Researcher: The target is the Protein NO VEIN C-terminal domain-containing protein from Flavobacterium rivuli.
Target sequence: MGDQKMTEDKAVLLLVNYLENRGWKIDGYCLGQTKGCDITANKNFENIKIEVKGSRAGDLSPTRKRKYFDRGQIKTHFGRAIVKILEDKYKNPACRVAIAHPFDNDIISAIGHLIPFLKKLEIEHFWIYEDGKIEHIC
Starting binder: SAREKLRILRPIFDSLAADDDDDNAAANDDDDDDYDDDDDAAARGASGAARLQRRRAFFRRQFRQLETLLQ

The two are predicted to dock like this:
């Protein structure tokens, strides 16, 4: 049951599919151990950059020991994502920026109460469901 | 404004640095090489208190970086 939690790569691909179905042209995304912003896309002269997180390390991680990210890792990853996405926003203020997470009880427990604050920071949020459903908070 | 965003960020980072009862400390060390995952990979074998202190230090540094960025 729990050992099938979403990797970052799966989350990226689900969100890419959602964006394409909504008319976005995908400019790029990163999979595996590539560093940088995970998804960039454009639609109607707007650009969006999305930092996507998973619920567990990728299967190709050479040193992975955990089944899932623990509470501390989830918090750290979220904080890093906020810093990264705010840096991106200040480099390109016209670009929309967002963070995305799997809809996962451990993630919701660790940082779910903080998601509403993202709007005040001009950061959008996506919840990604295993079946491909997306909830977009902007 | 930068001042308003920093005011919003402070309680967020305080929450992210908070000590929670469910933290899985020293017995759950992770040797993952991914820089985006966390600083805890370098804390293999460390106690829960040491992991918490490093997370708090990390967020303090990140907040200062944002202060510089946001001006």
């Amino acid at each position: 049951m729990g050992d099938q939690k979403m990797t970052e790569d799966k989350a990226v691909l689900l969100l890419v599919n959602y964006l394409e179905n909504r008319g976005w042209k995908i400019d790029g995304y990163c999979l595996g151990q590539t560093k940088g912003c995970d998804i960039t896309a454009n639609k109607n002269f707007e650009n969006i950059k999305i930092e996507v997180k998973g619920s567990r390390a990728g299967d190709l991680s050479p040193t992975r020991k955990r089944k899932y990210f623990d509470r501390g890792q989830i918090k750290t990853h979220f904080g890093r994502a906020i810093v990264k996405i705010l840096e991106d926003k200040y480099k390109n203020p016209a670009c929309r920026v967002a963070i995305a997470h799997p809809f996962d009880n451990d993630i919701i427990s660790a940082i779910g109460h903080l998601i509403p604050f993202l709007k005040k920071l001009e950061i959008e949020h996506f919840w990604i469901y295993e079946d491909g459903k997306i909830e977009h908070i902007c | 404004s930068a001042r308003e965003k920093l005011r919003i960020l402070r309680p967020i980072f305080d929450s992210l640095a908070a000590d929670d009862d469910d933290d899985n400390a020293a017995a759950n060390d992770d040797d993952d090489d991914d820089y985006d995952d966390d600083d805890d990979a370098a804390a293999r074998g460390a106690s829960g208190a040491a992991r918490l202190q490093r997370r708090r230090a990390f967020f303090r540094r990140q907040f200062r970086q944002l202060e510089t960025l946001l001006q």
Every structure and every binding outcome discussed here is computed, and none has been measured. What happens to affinity for the target when the first candidate brings in four swaps: proline in place of Lys5, asparagine in place of Ala27, glutamate in place of Asp36 and valine in place of Ala41?

Modeller: Predicted affinity holds steady, so the starting design remains the running best. Lys5, on the binder's first helix, hydrogen-bonds to the target's Tyr90, pairs with its Glu122 and rests against its Leu121. Proline has no charge to offer and keeps only a faint touch on Leu121. In the loop, Asn27 picks up the target's Arg66 and Tyr68, including a hydrogen bond to the Tyr68 backbone. Asp36 gives up slight contacts with the target's Lys35 and Arg80, and position 41 touches nothing before or after. The new loop contacts may offset the loss at position 5, though the whole pose also shifts.

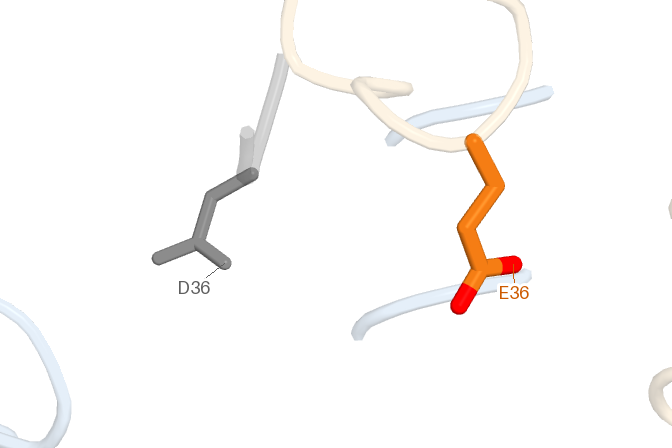
Glutamate in place of Asp36, with the old side chain in gray, the new one in orange and no blue target residue close enough to be drawn. Only one of the repeated predictions is pictured each time, with dashes for its possible hydrogen bonds; the discussion ignores those that don't recur across predictions.

Researcher: Explain what the next candidate does to binding: threonine in place of Ile12, glutamate in place of Asp30, glutamate in place of Asp37 and alanine in place of Arg51.

Modeller: It is predicted to impair binding, and the running best stays put. Ile12, on the first helix, lies against the target's Leu114 and Phe117; threonine keeps Leu114 but loses Phe117. In the loop, Asp30 has a salt bridge with the target's Arg66, and the longer glutamate makes no steady contact. On the last helix, alanine cannot replace the salt bridge from Arg51 to the target's Asp70. Position 37 is free of the target either way. Threonine is smaller and more polar than isoleucine, which probably suits a greasy patch less well, but the candidate doesn't separate that from the lost charge pairs.

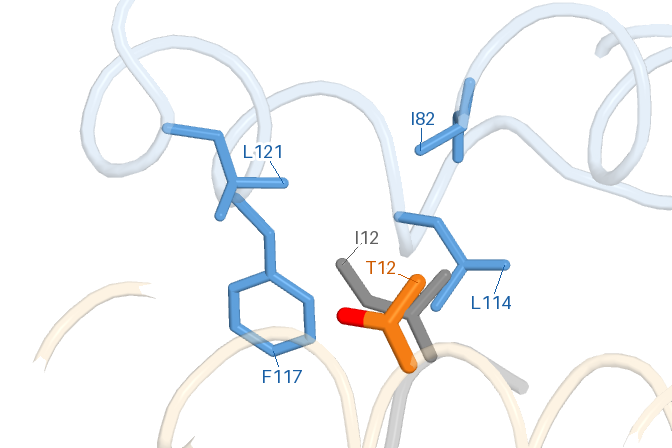
Threonine in place of Ile12, beside the target's Ile82, Leu114, Phe117 and Leu121.

Researcher: Does this one weaken or strengthen binding: tyrosine in place of Asp30, glutamate in place of Asp37 and leucine in place of Phe59?

Modeller: Strengthens, by prediction, and it becomes the running best. Tyr30 gives up the salt bridge with the target's Arg66 and only grazes Lys65. Leu59, on the last helix, touches the target's Lys75 and Gly79 lightly where Phe59 pressed on Gly79. Glu37 makes no steady contact, like the aspartate before it. The gains lie elsewhere: the binder's Phe13 now meets the target's Gly79, Asp31 meets Arg66, and Arg55 meets Gly72. Perhaps the smaller leucine lets neighbouring side chains settle closer, but the three swaps arrive together and none can be credited alone.

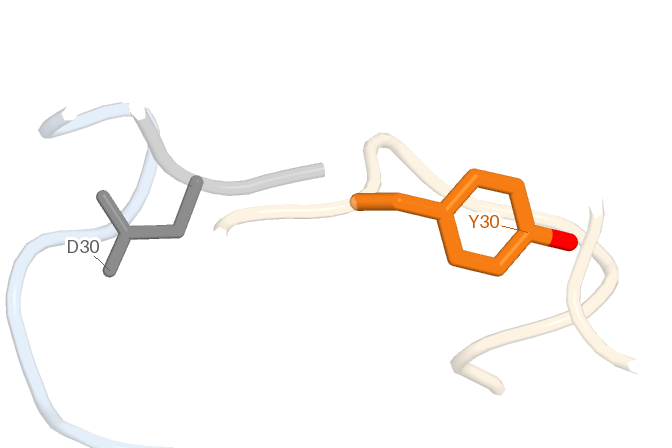
Tyrosine in place of Asp30, with no target residue close enough to be drawn.

Researcher: What happens to affinity when the running best takes tyrosine in place of Asn28, asparagine in place of Asp34, tyrosine in place of Arg51 and asparagine in place of Gln65?

Modeller: Affinity is expected to hold steady, and the running best is kept. Several contacts go all the same. Asp34, in the loop, loses its backbone hydrogen bond to the target's Arg80. Tyr51 has no charge to pair with the target's Asp70 and just brushes Gln73. Asn65, shorter than glutamine, drops both Val83 and the hydrogen bond to the target's Glu87. Tyr28 loses a faint touch on Arg66. The pose shifts too, and the listed contacts don't explain why so many losses cost so little.

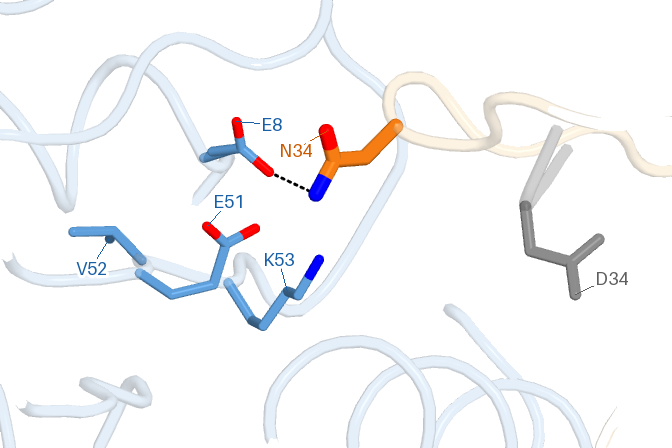
Asparagine in place of Asp34, near the target's Glu8, Glu51, Val52 and Lys53.

Researcher: Explain what this set does to binding: glutamate in place of Lys5, histidine in place of Asn28, histidine in place of Tyr35 and threonine in place of Arg55.

Modeller: The prediction is that it impairs binding, so the running best is unchanged. Glu5 still rests on the target's Leu121, but it trades the salt bridge with Glu122 for one with Lys89. Thr55, on the last helix, only grazes the target's Gly72 and Thr76, where Arg55 lay against Gly72 and Lys75. In the loop, His35 loses the target's Lys35, and His28 merely touches Lys65 and Asp70. The binder's Ile12, Phe13 and Arg51 each lose a contact as well. A likely contributor is charge: a negative side chain at position 5 sits poorly near the target's Glu122.

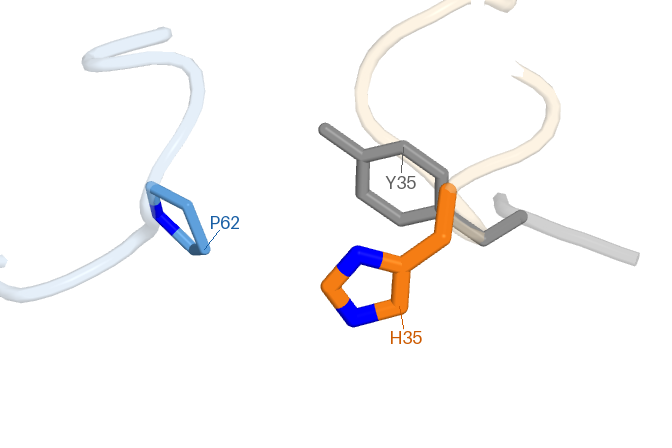
Histidine in place of Tyr35, with the target's Pro62 drawn.

Researcher: Does the next candidate weaken or strengthen binding: leucine in place of Ile12, glutamate in place of Asp29, glutamate in place of Asp33 and valine in place of Leu69?

Modeller: Weakens, according to the model, and the running best stands. Leu12 loses the target's Phe117 and meets Ile82 instead, while keeping Leu114. Val69, near the end of the last helix, keeps the target's Glu87 and Tyr90 but loses Leu86. In the loop, Glu29 gives up Lys65 and a backbone hydrogen bond to Arg66. Glu33 exchanges Ala57 and Ser61 for Thr63 and a salt bridge with Lys65. Valine is smaller than leucine, so it probably fills the space by Leu86 less well, and the new salt bridge doesn't make up the overall deficit.

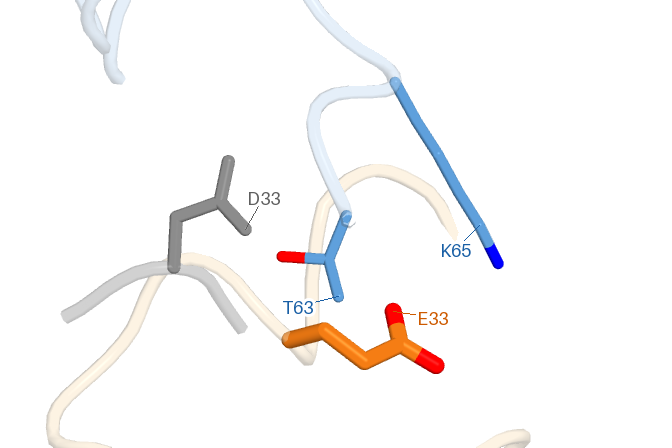
Glutamate in place of Asp33, near the target's Thr63 and Lys65.

Researcher: What happens to affinity with aspartate in place of Ile8, leucine in place of Asp34 and threonine in place of Glu37?

Modeller: Affinity is predicted to fall sharply, and the running best remains. Ile8, on the first helix, lies against the target's Phe117, Lys120 and Leu121. Asp8 still meets Lys120 and Leu121 but loses Phe117. Leu34 loses the backbone hydrogen bond to the target's Arg80 and only brushes it, while position 37 has no steady contact either way. The binder's Asp31 and Gln65 lose contacts as the pose shifts. A charged side chain beside Phe117 and Leu121 is a plausible cause, though the other swaps may contribute.

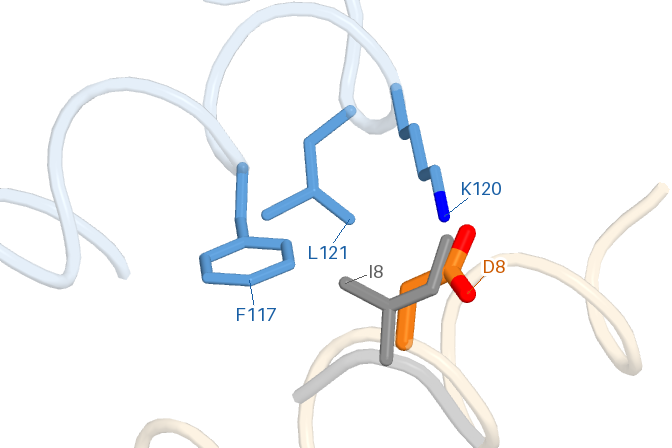
Aspartate in place of Ile8, beside the target's Phe117, Lys120 and Leu121.

Researcher: Explain what another swap at that position does, in company: phenylalanine in place of Ile8, glutamine in place of Glu37 and aspartate in place of Leu59.

Modeller: It is expected to impair binding severely, and the running best holds its place. The model can't settle on a trustworthy arrangement of this candidate against the target, so there are no new contacts to read. What is at stake is clearer. Ile8 covers the target's Phe117, Lys120 and Leu121, Leu59 lightly touches Lys75 and Gly79, and Glu37 touches nothing steadily. Phenylalanine is bulkier than isoleucine and may not fit the same space, but Asp59 could equally be at fault.

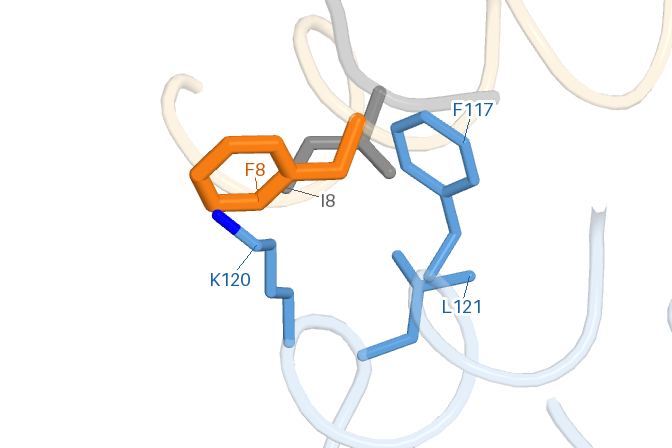
Phenylalanine in place of Ile8, with the target's Phe117, Lys120 and Leu121.

Researcher: Does this candidate weaken or strengthen binding: methionine in place of Phe13, threonine in place of Asp34, asparagine in place of Tyr35 and asparagine in place of Gln62?

Modeller: Neither; the prediction is steady, and the running best is retained. Met13, on the first helix, keeps the target's Gly79 and Val83 but loses Ile82. Asn62, on the last helix, still meets Val83 and adds a hydrogen bond to the target's Arg80. Thr34 swaps a backbone hydrogen bond to Arg80 for light touches on Lys35 and His77, and Asn35 leaves Lys35 for a graze on Ala57. Methionine is also long and greasy, which may be why it largely stands in for phenylalanine here.

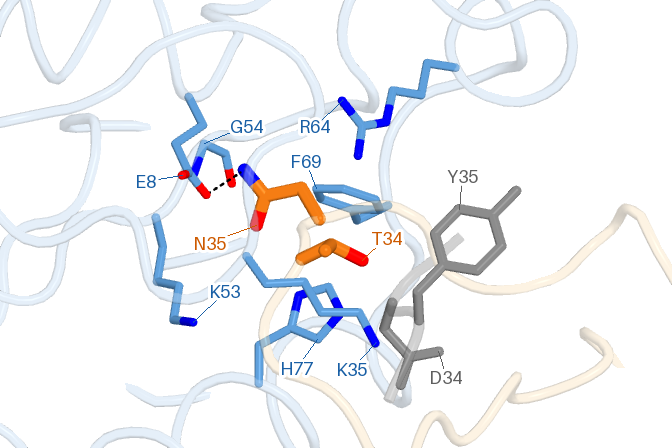
Asparagine in place of Tyr35 and threonine in place of Asp34, among target residues including Lys35, Arg64, Phe69 and His77.

Researcher: What happens to affinity when arginine replaces Asp33, valine replaces Tyr35, tyrosine replaces Leu59 and isoleucine replaces Leu69?

Modeller: Computed affinity falls by a large margin, leaving the running best as it is. Arg33 loses the target's Ala57 and the hydrogen bond to Ser61, and Val35 trades Lys35 for a faint touch on Arg64. Ile69 keeps Glu87 and Tyr90 but loses Leu86. Tyr59 does gain hydrogen bonds to the backbones of the target's Lys75 and Thr76, evidently not enough to rescue the candidate. Contacts from the binder's Asp31, Arg51 and Gln65 vanish too. Arginine brings positive charge to a loop facing the target's Lys65 and Arg66, a plausible part of the penalty.

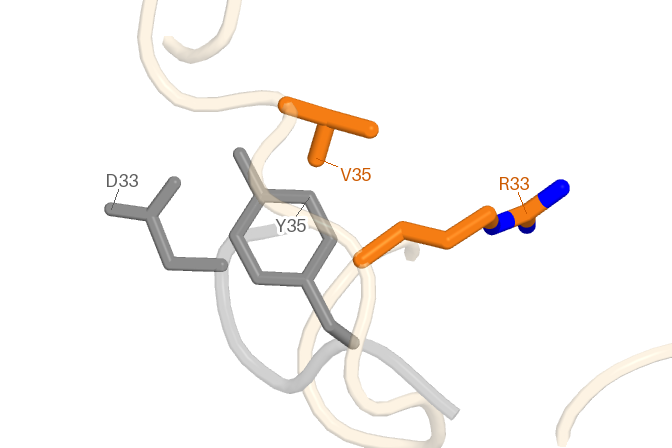
Valine in place of Tyr35 and arginine in place of Asp33, with no target residue close enough to be drawn.

Researcher: Explain what these swaps do to binding: methionine in place of Lys5, lysine in place of Ala25, alanine in place of Arg55 and isoleucine in place of Leu69.

Modeller: They are predicted to impair binding strongly, so the running best carries on. Met5 keeps the target's Leu121 and gains Leu86, but its uncharged side chain cannot pair with Glu122. Ala55 only grazes the target's Thr76, where Arg55 met Gly72 and Lys75. Ile69 holds on to Glu87 alone, losing Leu86 and Tyr90. Position 25 is clear of the target either way. Alanine is far shorter than arginine, so lost reach at position 55 may add to the damage at 69, but the shares can't be divided.

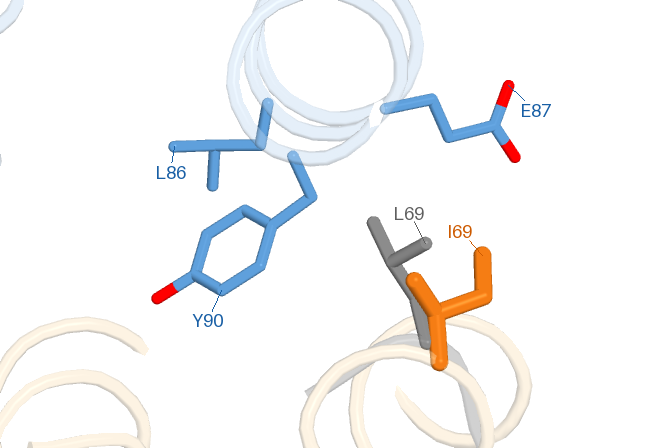
Isoleucine in place of Leu69, with the target's Leu86, Glu87 and Tyr90.

Researcher: Does the following set weaken or strengthen binding: tyrosine in place of Asn28, glutamate in place of Asp29, asparagine in place of Arg44 and valine in place of Gln62?

Modeller: Weakens, and by a lot in the prediction; the running best is untouched. Yet the swapped positions change little. Tyr28 grazes the target's Arg66 just as Asn28 does. Glu29 keeps Lys65 but loses the backbone hydrogen bond to Arg66. Asn44, on the third helix, loses a light touch on Lys65, and Val62 still meets Val83. The larger losses are on the first helix, where Lys5 drops its salt bridge with the target's Glu122, Ile12 drops Leu114 and Phe13 drops Val83. Nothing in the contacts says which swap causes them.

Researcher: What happens to affinity with glutamate in place of Pro11, threonine in place of Asp20, phenylalanine in place of Arg54 and lysine in place of Gln65?

Modeller: Predicted affinity rises, and this candidate becomes the running best. Glu11, on the first helix, now meets the target's Phe117, which Pro11 didn't steadily touch. Lys65 keeps the target's Val83 but gives up the hydrogen bond to Glu87. Thr20, on the short second helix, loses salt bridges with the target's Arg71 and Lys75, and position 54 has no steady contact before or after. Nearby, Arg55 gains a salt bridge with the target's Asp70 and Leu59 meets Thr76, while Phe13 loses Val83. The new pairing of opposite charges at Asp70 may help, but credit belongs to the set.

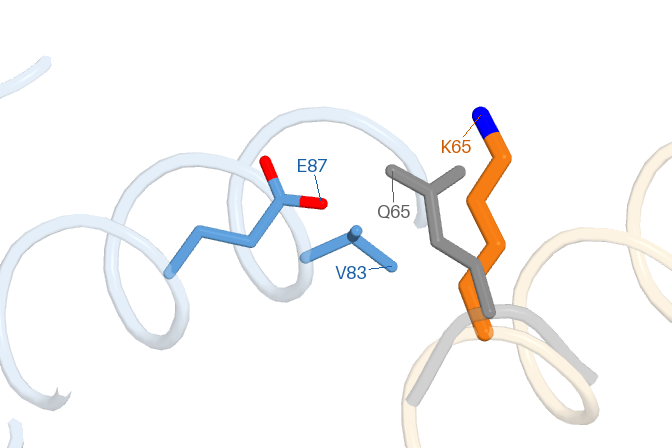
Lysine in place of Gln65, beside the target's Val83 and Glu87.

Researcher: Explain what this candidate does to binding: valine in place of Ile12, lysine in place of Ala18, histidine in place of Tyr30 and glutamate in place of Asp33.

Modeller: By prediction it leaves binding unchanged, and the running best stays. Val12 keeps the target's Phe117, the one steady contact Ile12 has in this pose. Lys18 loses a faint touch on the target's Lys75, and His30 is as free of the target as Tyr30. Glu33 moves from grazing Lys65 to grazing Gln73. Valine is only slightly smaller than isoleucine and just as greasy, which fits the steady result.

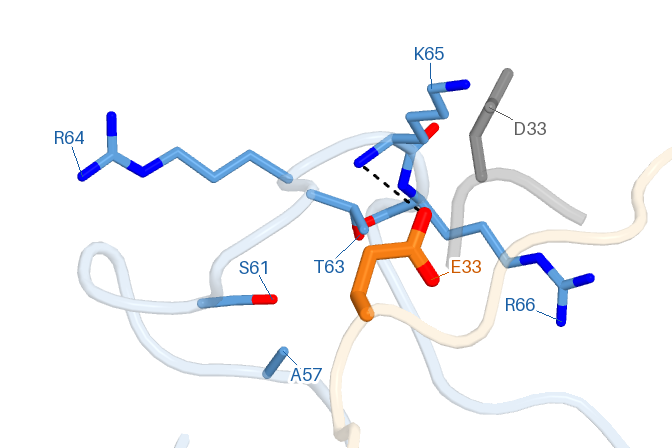
Glutamate in place of Asp33, among target residues including Ser61, Thr63, Lys65 and Arg66.

Researcher: Does it weaken or strengthen binding to put alanine in place of Ser15, asparagine in place of Asp32 and glutamate in place of Tyr35?

Modeller: Neither; it's steady as modelled, and the running best is kept. Ala15, on the first helix, loses the hydrogen bond to the target's His113 but still lies against Leu114. Asn32 gains a slight touch on Gln73, and Glu35 loses one on Thr63. The binder's Asp22 also picks up Arg71. The hydrogen bond to His113 seems to add little to the prediction, unless the small changes elsewhere cover for it.

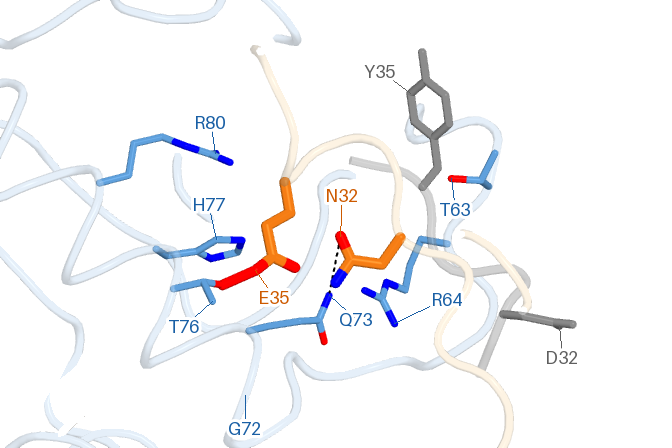
Asparagine in place of Asp32 and glutamate in place of Tyr35, among target residues including Thr63, Arg64, Gln73 and Arg80.

Researcher: What happens to affinity with alanine in place of Asp21, glutamine in place of Asp31, histidine in place of Asp34 and asparagine in place of Asp36?

Modeller: Affinity is predicted to hold steady, with no change to the running best. The notable loss is in the loop, where Asp34 has a salt bridge with the target's Arg66 and His34 only brushes Glu8, Gly36 and His77. Gln31 moves from a light touch on Lys65 to one on Arg64, Asn36 from Gln73 to Arg80, and position 21 touches nothing steadily. One salt bridge on this mobile-looking stretch may be worth little in the model.

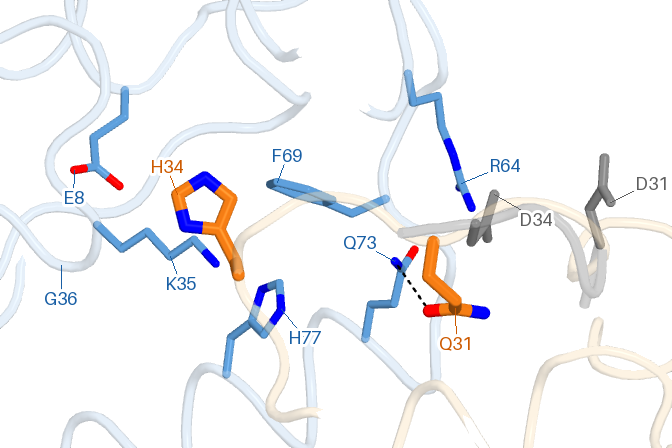
Histidine in place of Asp34 and glutamine in place of Asp31, among target residues including Lys35, Arg64, Gln73 and His77.

Researcher: Explain what leucine in place of Phe13, asparagine in place of Asp31, asparagine in place of Asp38 and alanine in place of Leu69 do to binding.

Modeller: Together they are predicted to impair it badly, so the running best remains. Ala69 loses the side-chain contacts with the target's Leu86, Glu87 and Tyr90, leaving a backbone hydrogen bond to Tyr90. Leu13 only grazes Gly79 and Val83, where Phe13 lies against Gly79 and Ile82. The loop swaps alter only faint touches. The binder's Ile8, Arg55 and Lys65 lose contacts too, against a few gains from Lys5, Leu59 and Leu66. Alanine is probably too small to cover what Leu69 covers, though Leu13 may share the blame.

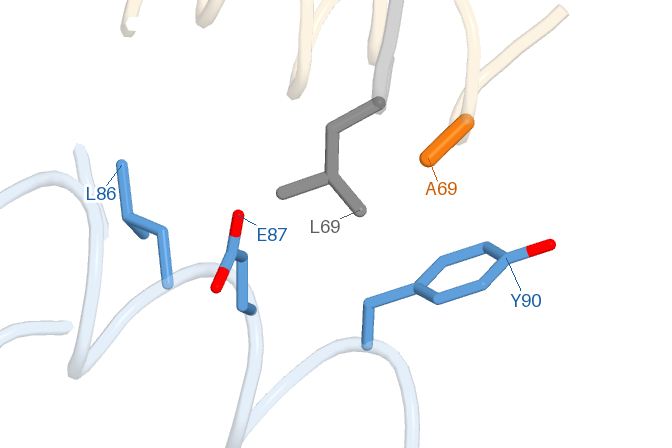
Alanine in place of Leu69, with the target's Leu86, Glu87 and Tyr90.

Researcher: Does methionine in place of Leu16, with proline in place of Asp21 and valine in place of Asp31, weaken or strengthen binding?

Modeller: Neither; predicted binding is steady, and the running best stays. Met16, on the first helix, keeps all three of leucine's partners on the target: Lys75, Phe78 and Leu114. Pro21 is as clear of the target as Asp21, and Val31 trades a faint touch on Lys65 for faint ones on Thr63 and Arg64. Ser15 loses Leu114. Methionine and leucine are similar in size and greasiness, which likely explains the easy exchange.

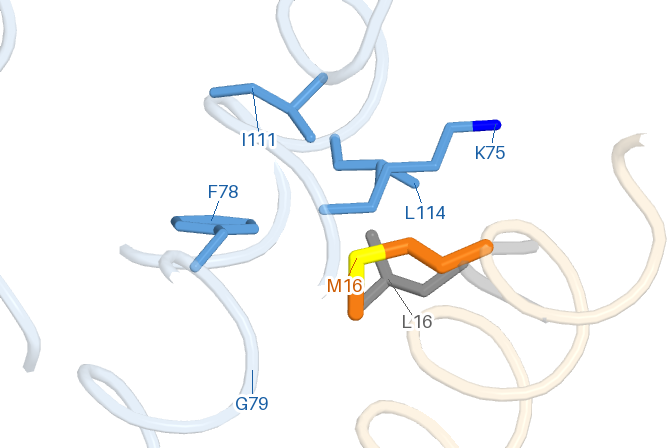
Methionine in place of Leu16, near the target's Lys75, Phe78, Gly79, Ile111 and Leu114.

Researcher: What happens to affinity with valine in place of Phe13, isoleucine in place of Asp22 and glutamine in place of Asp39?

Modeller: Affinity falls heavily in the prediction, and the running best is not replaced. Val13 makes no steady contact, losing the target's Gly79 and Ile82. Ile22 and Gln39 give up only light touches on Arg71 and Arg80. The pose shifts, and the binder's Lys65 and Leu69 lose Val83 and Leu86. Valine is much smaller than phenylalanine and probably leaves a gap, though the two lost acids may also matter.

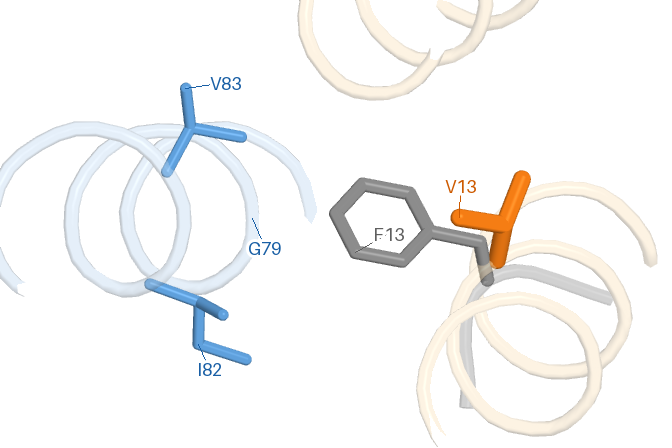
Valine in place of Phe13, with the target's Gly79, Ile82 and Val83.

Researcher: Which design is the overall best, then?

Modeller: It is the candidate that brought in Glu11, Thr20, Phe54 and Lys65, built on the one with Tyr30, Glu37 and Leu59. It is predicted to bind far better than the starting design.
Final binder: SAREKLRILREIFDSLAADTDDDNAAANDYDDDDYDEDDDAAARGASGAARLQFRRAFLRRQFRKLETLLQ

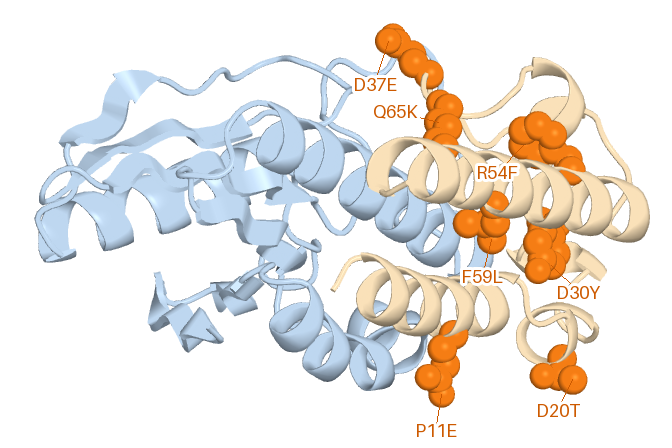
The whole final complex, with the target in pale blue, the binder in pale orange and the side chains that differ from the start as orange spheres.

Researcher: What does this target want from a binder?

Modeller: The predictions favor a greasy face on the two long helices. On the first, Ile8 covers the target's Phe117, Lys120 and Leu121, and both aspartate and phenylalanine there come with large losses, always in company. Position 12 accepts valine, while candidates with threonine or leucine fare worse. Position 13 wants a long, greasy side chain: phenylalanine or methionine serves, and the sets with leucine or valine fall far behind. Position 16 takes leucine or methionine.

On the last helix, Leu69 is the most consistent signal. Valine, isoleucine and alanine there all appear in weaker candidates, though never alone. Leucine at 59 belongs to an improving set, and aspartate or tyrosine to poor ones. Arg55 reaches Asp70 in the final design, and the sets that shorten it to threonine or alanine do worse. Lys5 pairs with the target's Glu122; glutamate and methionine sit in weaker sets, yet proline holds steady, so that charge is helpful at most.

The acidic loop faces the target's basic Lys65, Arg66 and Arg80, but it is forgiving. Asparagine, threonine or histidine at 34 costs little, and so does losing the Ser15 hydrogen bond. What the predictions advise against is a charge at position 8, a small side chain at 13 or 69, and, more tentatively, a positive charge at loop position 33.